Mutating a nanobody against a leucine-rich repeat protein

Target, a leucine-rich repeat protein from Candidatus Uhrbacteria: MSGEEQREVENETFWSRQRYIEWAESFGKDESWIDKTFEFQDDGTTIVNGSLYLNETGIKQLPVGLIEIKGSLEISYNPFFKFNGYPKKVEKLFSCSYSDLSSLEGMPKEVGRHIFLQNNKIRSLDGLPDKVIGKLVLSHNQLENLDGISKEISGDLSLTGNNQLTSLEALKGVKISGDLWLRDIPATTIPEGIQIEGDIYIREYQTTLSIDVKKKGYQVKIF

Starting nanobody (numbered sequentially along the chain): EVQVVESGGGLVQPGGSLRLSCAASGFSSSLRDEAVAWYRQAPGNQHERVAIITRKGLISYPDSVKGRFTISRDNAKNTGYLQMNSLKSEDTAVYYCARPFGRPGSPEARDYWGQGTQVTVSS

Modelled complex:
């Protein structure tokens, strides 16, 4: 492909109003729902002035050109869903659990509250916002390390059940305002320098990790 | 305490069938119709989801088991099922049932997993 053709292929055209309608019809909504839900802008983009609840709809993507959701975005239980760079901003809670995500590239870069991404196939954290205002739930994914983890998390961080997560080194210098859940992971060491306000939760059988966490002076809860 | 118990595993020859059950207790009645997902893990591998039925009844399977596995549930008994037909040696794994507690996207949501049930497919 020539450089011009490659750039044109990488520049997606915003969805037309008709394409929004066809997409909505795939999960039982119609033109009236589109008109009530989406505010079409002069530049071809859209905004949702409230929340968008599309759990269990079977959607595989969101509209190209949907730039902002003023409320929450809930798109959990949509197997084989993929991010496409839209929306850019979610003012409140963002949830995309149980959806076979393998990549976070193209997820919203601005999220105003909790981020729920549990029970996916996530192997890389590239695409996460640098700061999460609330909980960050990454339980039951396929992480081997935490490269790309947000530097500030204003609530709990859950990494429970990442059963090949052997390295926690990327947590060095990370600020966590809530609890850190490390249950059912294979890592045996934790870095110094995690700025955590809450407790670190570990299962009783994770004895090597528990010893290291205690040795480094963190507050630990063992079940 | 919420408890999830898988059962129905065992030794079976290639081409055979097994039916797994996922009994859950300690859940409130308002969670009986929540999603049920089945995962499997062979030694040295990542967990692989092999079936899901969502609260609204959306069912999905990966290509590796599509057409051979069937998920179902009995919401009154808070029990999920996985019917596995035409079993192959590569289906050998520990099978886990995952049950959510609370609505997806809720700050209070939890996922509960059982201890697993072994399925061995061997000639």
């Amino acid at each position: 492909m020539s450089g011009e053709e490659q750039r044109e292929v990488e520049n997606e055209t915003f969805w037309s109003r008709q394409r929004y309608i066809e997409w909505a019809e795939s999960f039982g909504k119609d033109e009236s729902w589109i008109d009530k839900t989406f505010e079409f802008q002069d530049d071809g983009t859209t905004i949702v002035n409230g929340s968008l609840y599309l759990n269990e709809t079977g959607i595989k993507q969101l509209p190209v050109g949907l730039i902002e959701i003023k409320g929450s975005l809930e798109i959990s239980y949509n197997p084989f869903f993929k991010f496409n760079g839209y929306p850019k901003k979610v003012e409140k809670l963002f949830s995309c659990s149980y959806s076979d995500l393998s990549s976070l590239e193209g997820m919203p870069k601005e999220v105003g509250r909790h981020i729920f991404l549990q029970n996916n196939k996530i192997r890389s954290l590239d695409g996460l916002p640098d700061k999460v205002i609330g909980k960050l739930v990454l339980s039951h994914n396929q992480l081997e390390n935490l490269d790309g983890i947000s530097k500030e998390i204003s609530g709990d961080l859950s990494l429970t059940g990442n059963n090949q997560l052997t390295s926690l080194e990327a947590l060095k210098g990370v600020k966590i305002s809530g609890d850190l859940w490390l249950r059912d992971i294979p890592a045996t060491t934790i870095p110094e320098g995690i700025q955590i306000e809450g407790d670190i939760y570990i299962r009783e059988y994770q004895t090597t990790l528990s010893i290291d966490v205690k040795k480094k002076g963190y507050q630990v809860k063992i079940f | 305490e919420v408890q999830v118990v898988e059962s129905g595993g065992g030794l079976v020859q290639p081409g055979g069938s097994l039916r797994l059950s996922c009994a859950a207790s300690g859940f409130s009645s308002s969670l009986r119709d929540e999603a049920v997902a089945w995962y499997r893990q062979a030694p040295g591998n990542q967990h692989e989801r092999v079936a899901i039925i969502t609260r609204k009844g959306l069912i999905s399977y990966p290509d590796s088991v599509k057409g051979r596995f069937t998920i179902s549930r009995d919401n009154a008994k808070n029990t999920g099922y996985l019917q596995m037909n035409s079993l192959k040696s590569e289906d050998t794994a520990v099978y886990y049932c995952a049950r959510p507690f609370g609505r997806p996207g809720s700050p209070e949501a939890r996922d509960y997993w059982g201890q697993g049930t072994q399925v061995t497919v061997s000639s």

Every structure and binding outcome here was computed, and none was measured.

Looked first at the binder mutations K56->V and D111->N together. Predicted call: reduced binding. In the parent, K56 in CDR2 lay against target E56 and hydrogen bonded to it through the backbone, while D111 in CDR3 packed and hydrogen bonded with target Y98. The mutant could not be placed reliably, and this design alone could not separate the mutations. The starting sequence remained the parent.

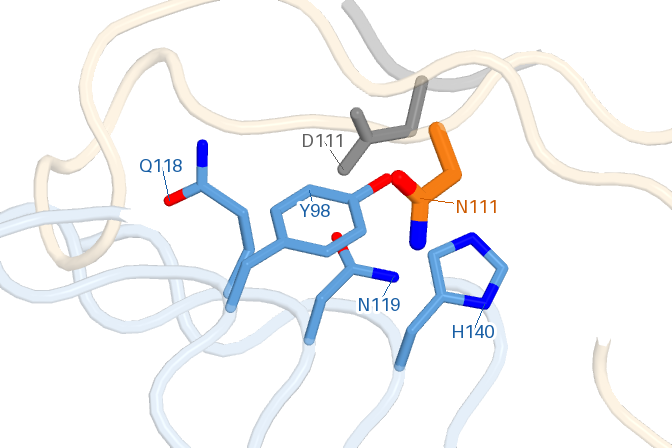
D111->N laid onto the parent's pose, with the old side chain gray, the new one orange, and target Y98, Q118, N119 and H140 blue. Here and below, any dashes link polar atoms that lie close in one sampled model; a bond that most other predictions lack is treated as absent in the text.

The thing to know about S106->I, in CDR3, was that it weakened the predicted interaction. The serine only grazed target F116, and the isoleucine design had no dependable pose, so the contacts did not explain the drop. A bulky, branched side chain may have disturbed the loop.

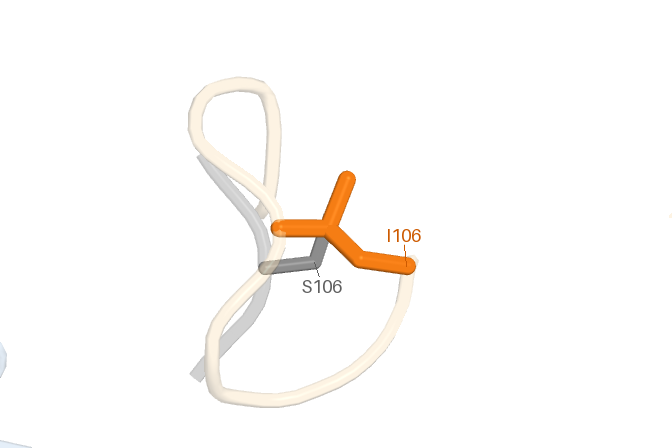
S106->I, with no target residue near enough to draw.

A109->F vs. the parent: much stronger in the prediction. This CDR3 alanine had no lasting contact with the target, whereas the phenylalanine packed against target Q118. Binder E34 also came to rest on target Y77, near the like charge of target E56. The aromatic ring probably covered surface that a methyl group could not reach. This design became the parent.

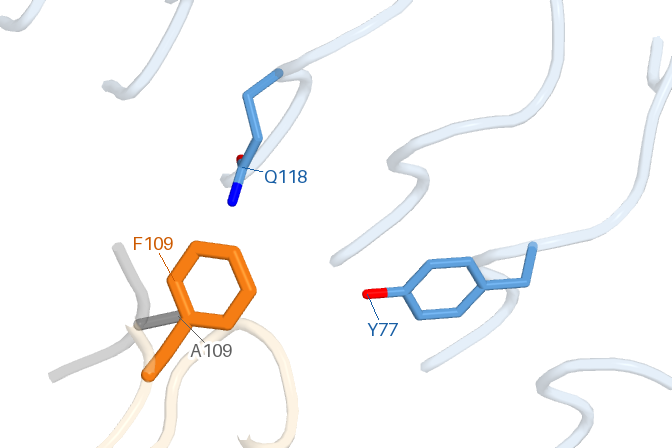
A109->F with target Y77 and Q118.

With E34->L introduced in CDR1, the predicted affinity fell. Leucine removed the like-charge pairing with target E56 but made no stable contact of its own. Binder positions 34 and 35 both came away from target Y77, although binder P104 picked up target S97. Losing the CDR1 packing apparently outweighed any electrostatic relief, and the parent was kept.

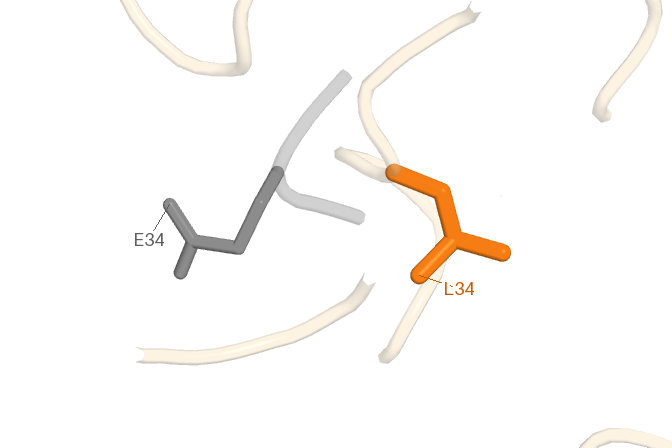
E34->L, with the parent laid onto the new pose and no target residue near enough to draw.

The computed effect of P104->N with D111->Y on binding was strongly negative. In the parent's CDR3, P104 sat against target Y77, and D111 packed against target Y98 while hydrogen bonding to it and to target N119. No reliable complex emerged. Both mutations altered a partner of a target tyrosine, so either could have been responsible.

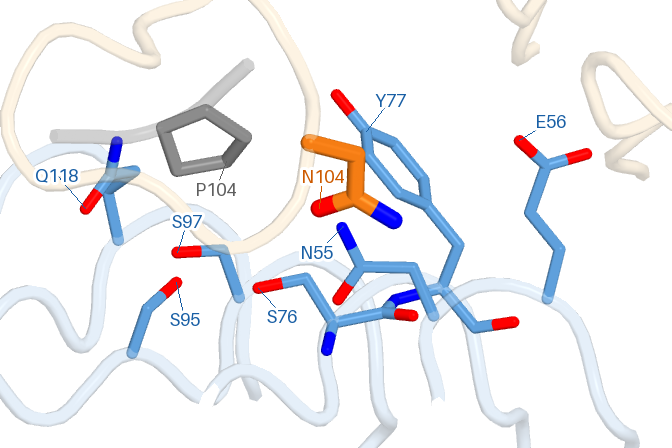
P104->N laid onto the parent's pose, among target residues including S76, Y77 and S97.

For the Y61->L design, the interface was predicted to bind about as well as before. The tyrosine, in CDR2, only brushed target F80, and the leucine had no persistent contact. The position seemed to contribute little, and the mutation was not carried forward.

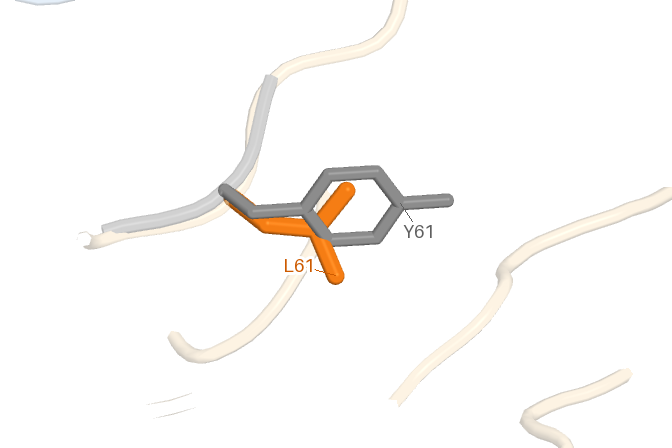
Y61->L, with no target residue close enough to show.

Looked next at T54->Y in CDR2. Predicted call: little change in binding. The threonine hydrogen bonded to target E56 and packed against target E56 and Y77. Tyrosine kept that packing, reached target P79, and hydrogen bonded to the backbone of target Y98 instead. Elsewhere, binder H47, G102 and P104 gained contacts, while binder A35 left target Y77. Gains and losses may have cancelled, and T54 stayed.

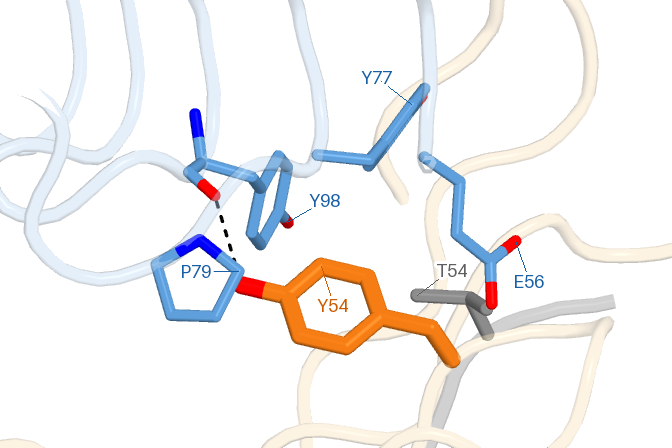
T54->Y with target E56, Y77, P79 and Y98.

The main point about K56->Y with G105->V was that the pair greatly weakened the modelled interaction. Binder K56 had held target E56 by packing and a backbone hydrogen bond, and G105 in CDR3 had skimmed target L93 and F116. The mutant had no trustworthy pose. Valine cannot easily adopt some backbone angles open to glycine, but neither mutation was tested alone.

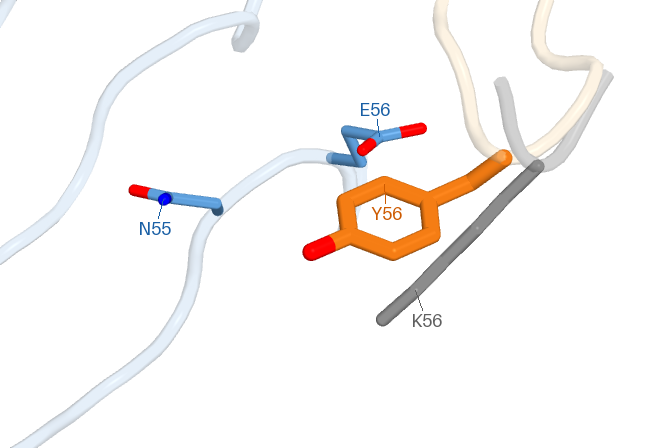
K56->Y laid onto the parent's pose beside target N55 and E56.

D111->N alone vs. the parent: predicted to be much weaker. The aspartate hydrogen bonded to target Y98 and N119, and the asparagine design could not be positioned with confidence. Asparagine is nearly the same size but is neutral and swaps an acceptor oxygen for a donor group, which suggested that the carboxylate itself mattered. This mutation could also have accounted for the first design's drop.

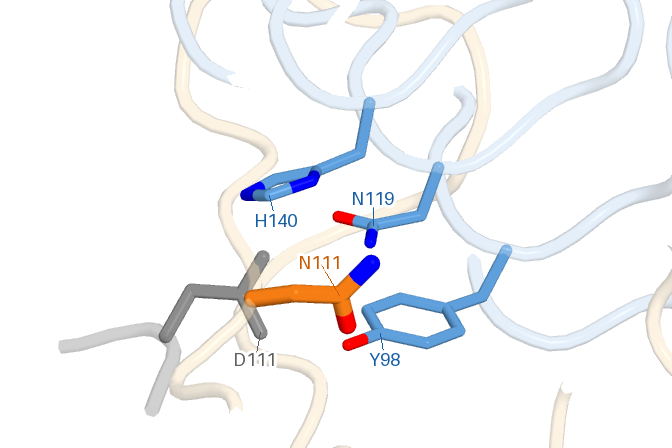
D111->N laid onto the parent's pose near target Y98, N119 and H140.

With P100->W introduced in CDR3, the expected affinity fell sharply. The proline nestled against target Y77 and Y98, while the tryptophan design gave no convincing complex. The likely cost was the loss of proline's compact fit, its restraint on the backbone, or both.

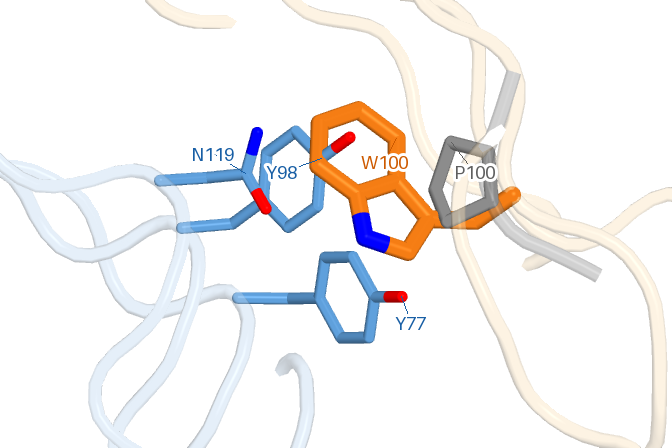
P100->W laid onto the parent's pose near target Y77, Y98 and N119.

The effect of P100->M with G105->V on predicted binding was strongly negative. These replaced the binder proline against target Y77 and Y98 and the glycine beside target L93 and F116, leaving no reliable pose to inspect. Exchanging two residues with unusual backbone preferences may have reshaped CDR3, though their shares could not be separated.

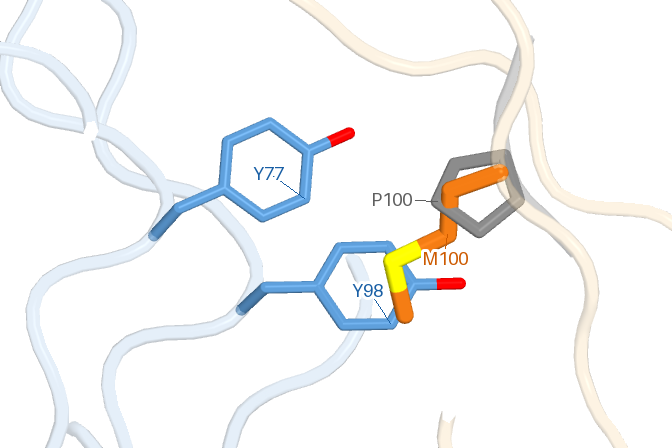
P100->M laid onto the parent's pose beside target Y77 and Y98.

For the design with L31->S and A35->V, both in CDR1, the interface was predicted to bind better. Position 31 made no stable target contact before or after, and V35 packed against target Y77 as alanine had. Binder E34 left both target Y77 and the like charge of target E56, and binder P104 gained target S97. Valine may have fitted the tyrosine more snugly, or serine may have let the loop settle; neither was isolated. This design, which retained F109, became the parent.

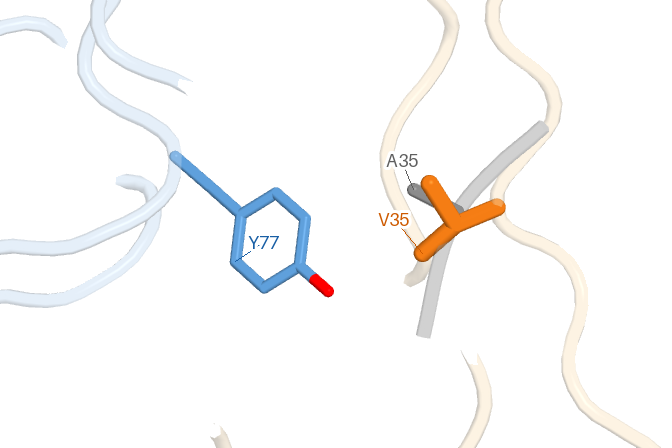
A35->V beside target Y77.

Looked at I52->P with L58->I, both in CDR2. Predicted call: greatly reduced binding. I52 had rested on target Y98, and L58 on target E56 and P79. The mutant could not be placed reliably. Proline removes a backbone NH and could have distorted the strand, while isoleucine branches closer to the backbone than leucine and could have spoiled the packing.

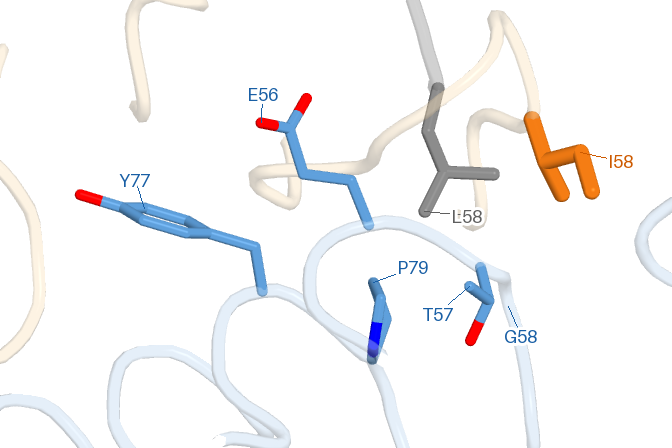
L58->I laid onto the parent's pose, with target residues including E56, Y77 and P79.

The thing to note about G102->P with R103->Y was that they weakened the computed interaction severely. In CDR3, G102 had lightly touched target Y77, and R103 had packed against target E74 and formed a salt bridge with it. No dependable pose resulted. Losing the positive charge and stiffening the loop were both plausible causes.

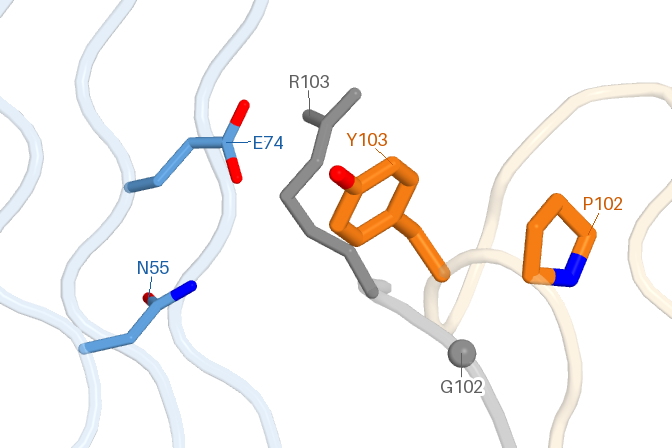
R103->Y and G102->P with target N55 and E74.

V35->T with R103->Y vs. the parent: weaker, as modelled. Threonine, similar in shape to valine but polar, still lay against target Y77. Binder Y103 gave up the salt bridge to target E74 for packing on target N55, E56 and Y77 and a hydrogen bond to E56. Binder P104 shifted from target Y77 and S97 to F116, and the binder G102 backbone bonded to target Y77. The new contacts seemed not to repay those lost, although the threonine may also have cost something. The parent stood.

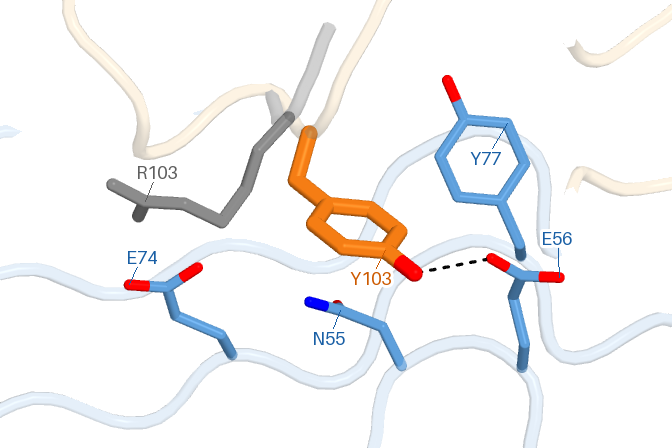
R103->Y with target N55, E56, E74 and Y77.

With P100->V introduced, the predicted affinity dropped steeply. Valine kept target Y98 but lost target Y77. Binder P104 also left target Y77 and S97, binder L58 left target P79, and binder E34 again approached target E56. New packing of binder V35 and A98 on target Y98 evidently did not compensate. Since even a small hydrophobic replacement fared badly, proline's shape or rigidity seemed more important than size alone.

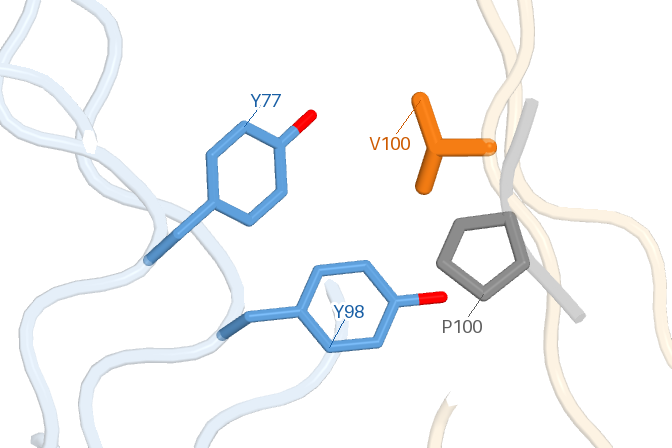
P100->V beside target Y77 and Y98.

The predicted effect of I52->F with P100->K on binding was strongly negative. Binder position 52 moved from target Y98 to target Y77 and P79. K100 lost target Y77 but stayed against target Y98, hydrogen bonding to it and to target N119. Binder Y39 and R49 also bonded to N119, while Y39 left target Y98 and binder P104 left target S97. The added polar contacts apparently did not replace the original packing, though neither mutation could be singled out.

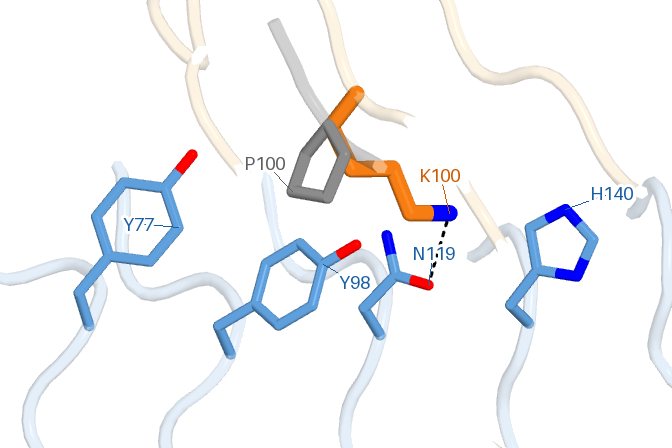
P100->K with target Y77, Y98, N119 and H140.

The best design overall carried L31->S, A35->V and A109->F. It had a confidently modelled interface and was predicted to bind far better than the start. Its sequence: EVQVVESGGGLVQPGGSLRLSCAASGFSSSSRDEVVAWYRQAPGNQHERVAIITRKGLISYPDSVKGRFTISRDNAKNTGYLQMNSLKSEDTAVYYCARPFGRPGSPEFRDYWGQGTQVTVSS

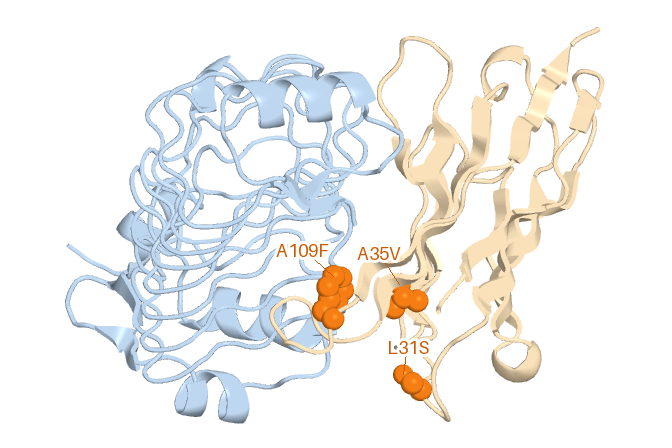
The whole final complex, with the target pale blue, the binder pale orange, and the side chains changed from the start as orange spheres.

Against this target, the predictions favored compact nonpolar side chains around target Y77 and Y98: binder V35, I52, P100 and P104, joined by the aromatic Y39. They also favored a carboxylate at binder 111 for target Y98 and N119, phenylalanine over alanine at 109, and probably a positive charge at 103 for target E74. F109 brought the largest gain, although its contact with target Q118 was not among those of the final model.

Around that core, binder residues 54 to 56 hydrogen bonded to target E56, and binder R49 paired with target D100. The polar framework residues Q41, N45, Q46 and H47 met the target patch around Q142, N163 and Q164, but were never varied. Binder positions 54 and 61 each tolerated a substitution without gain. The predictions argued against replacing P100, neutralizing D111, adding bulk at S106, or pulling CDR1 off target Y77, and they favored preserving the existing fit on the target tyrosines over trading it for new contacts.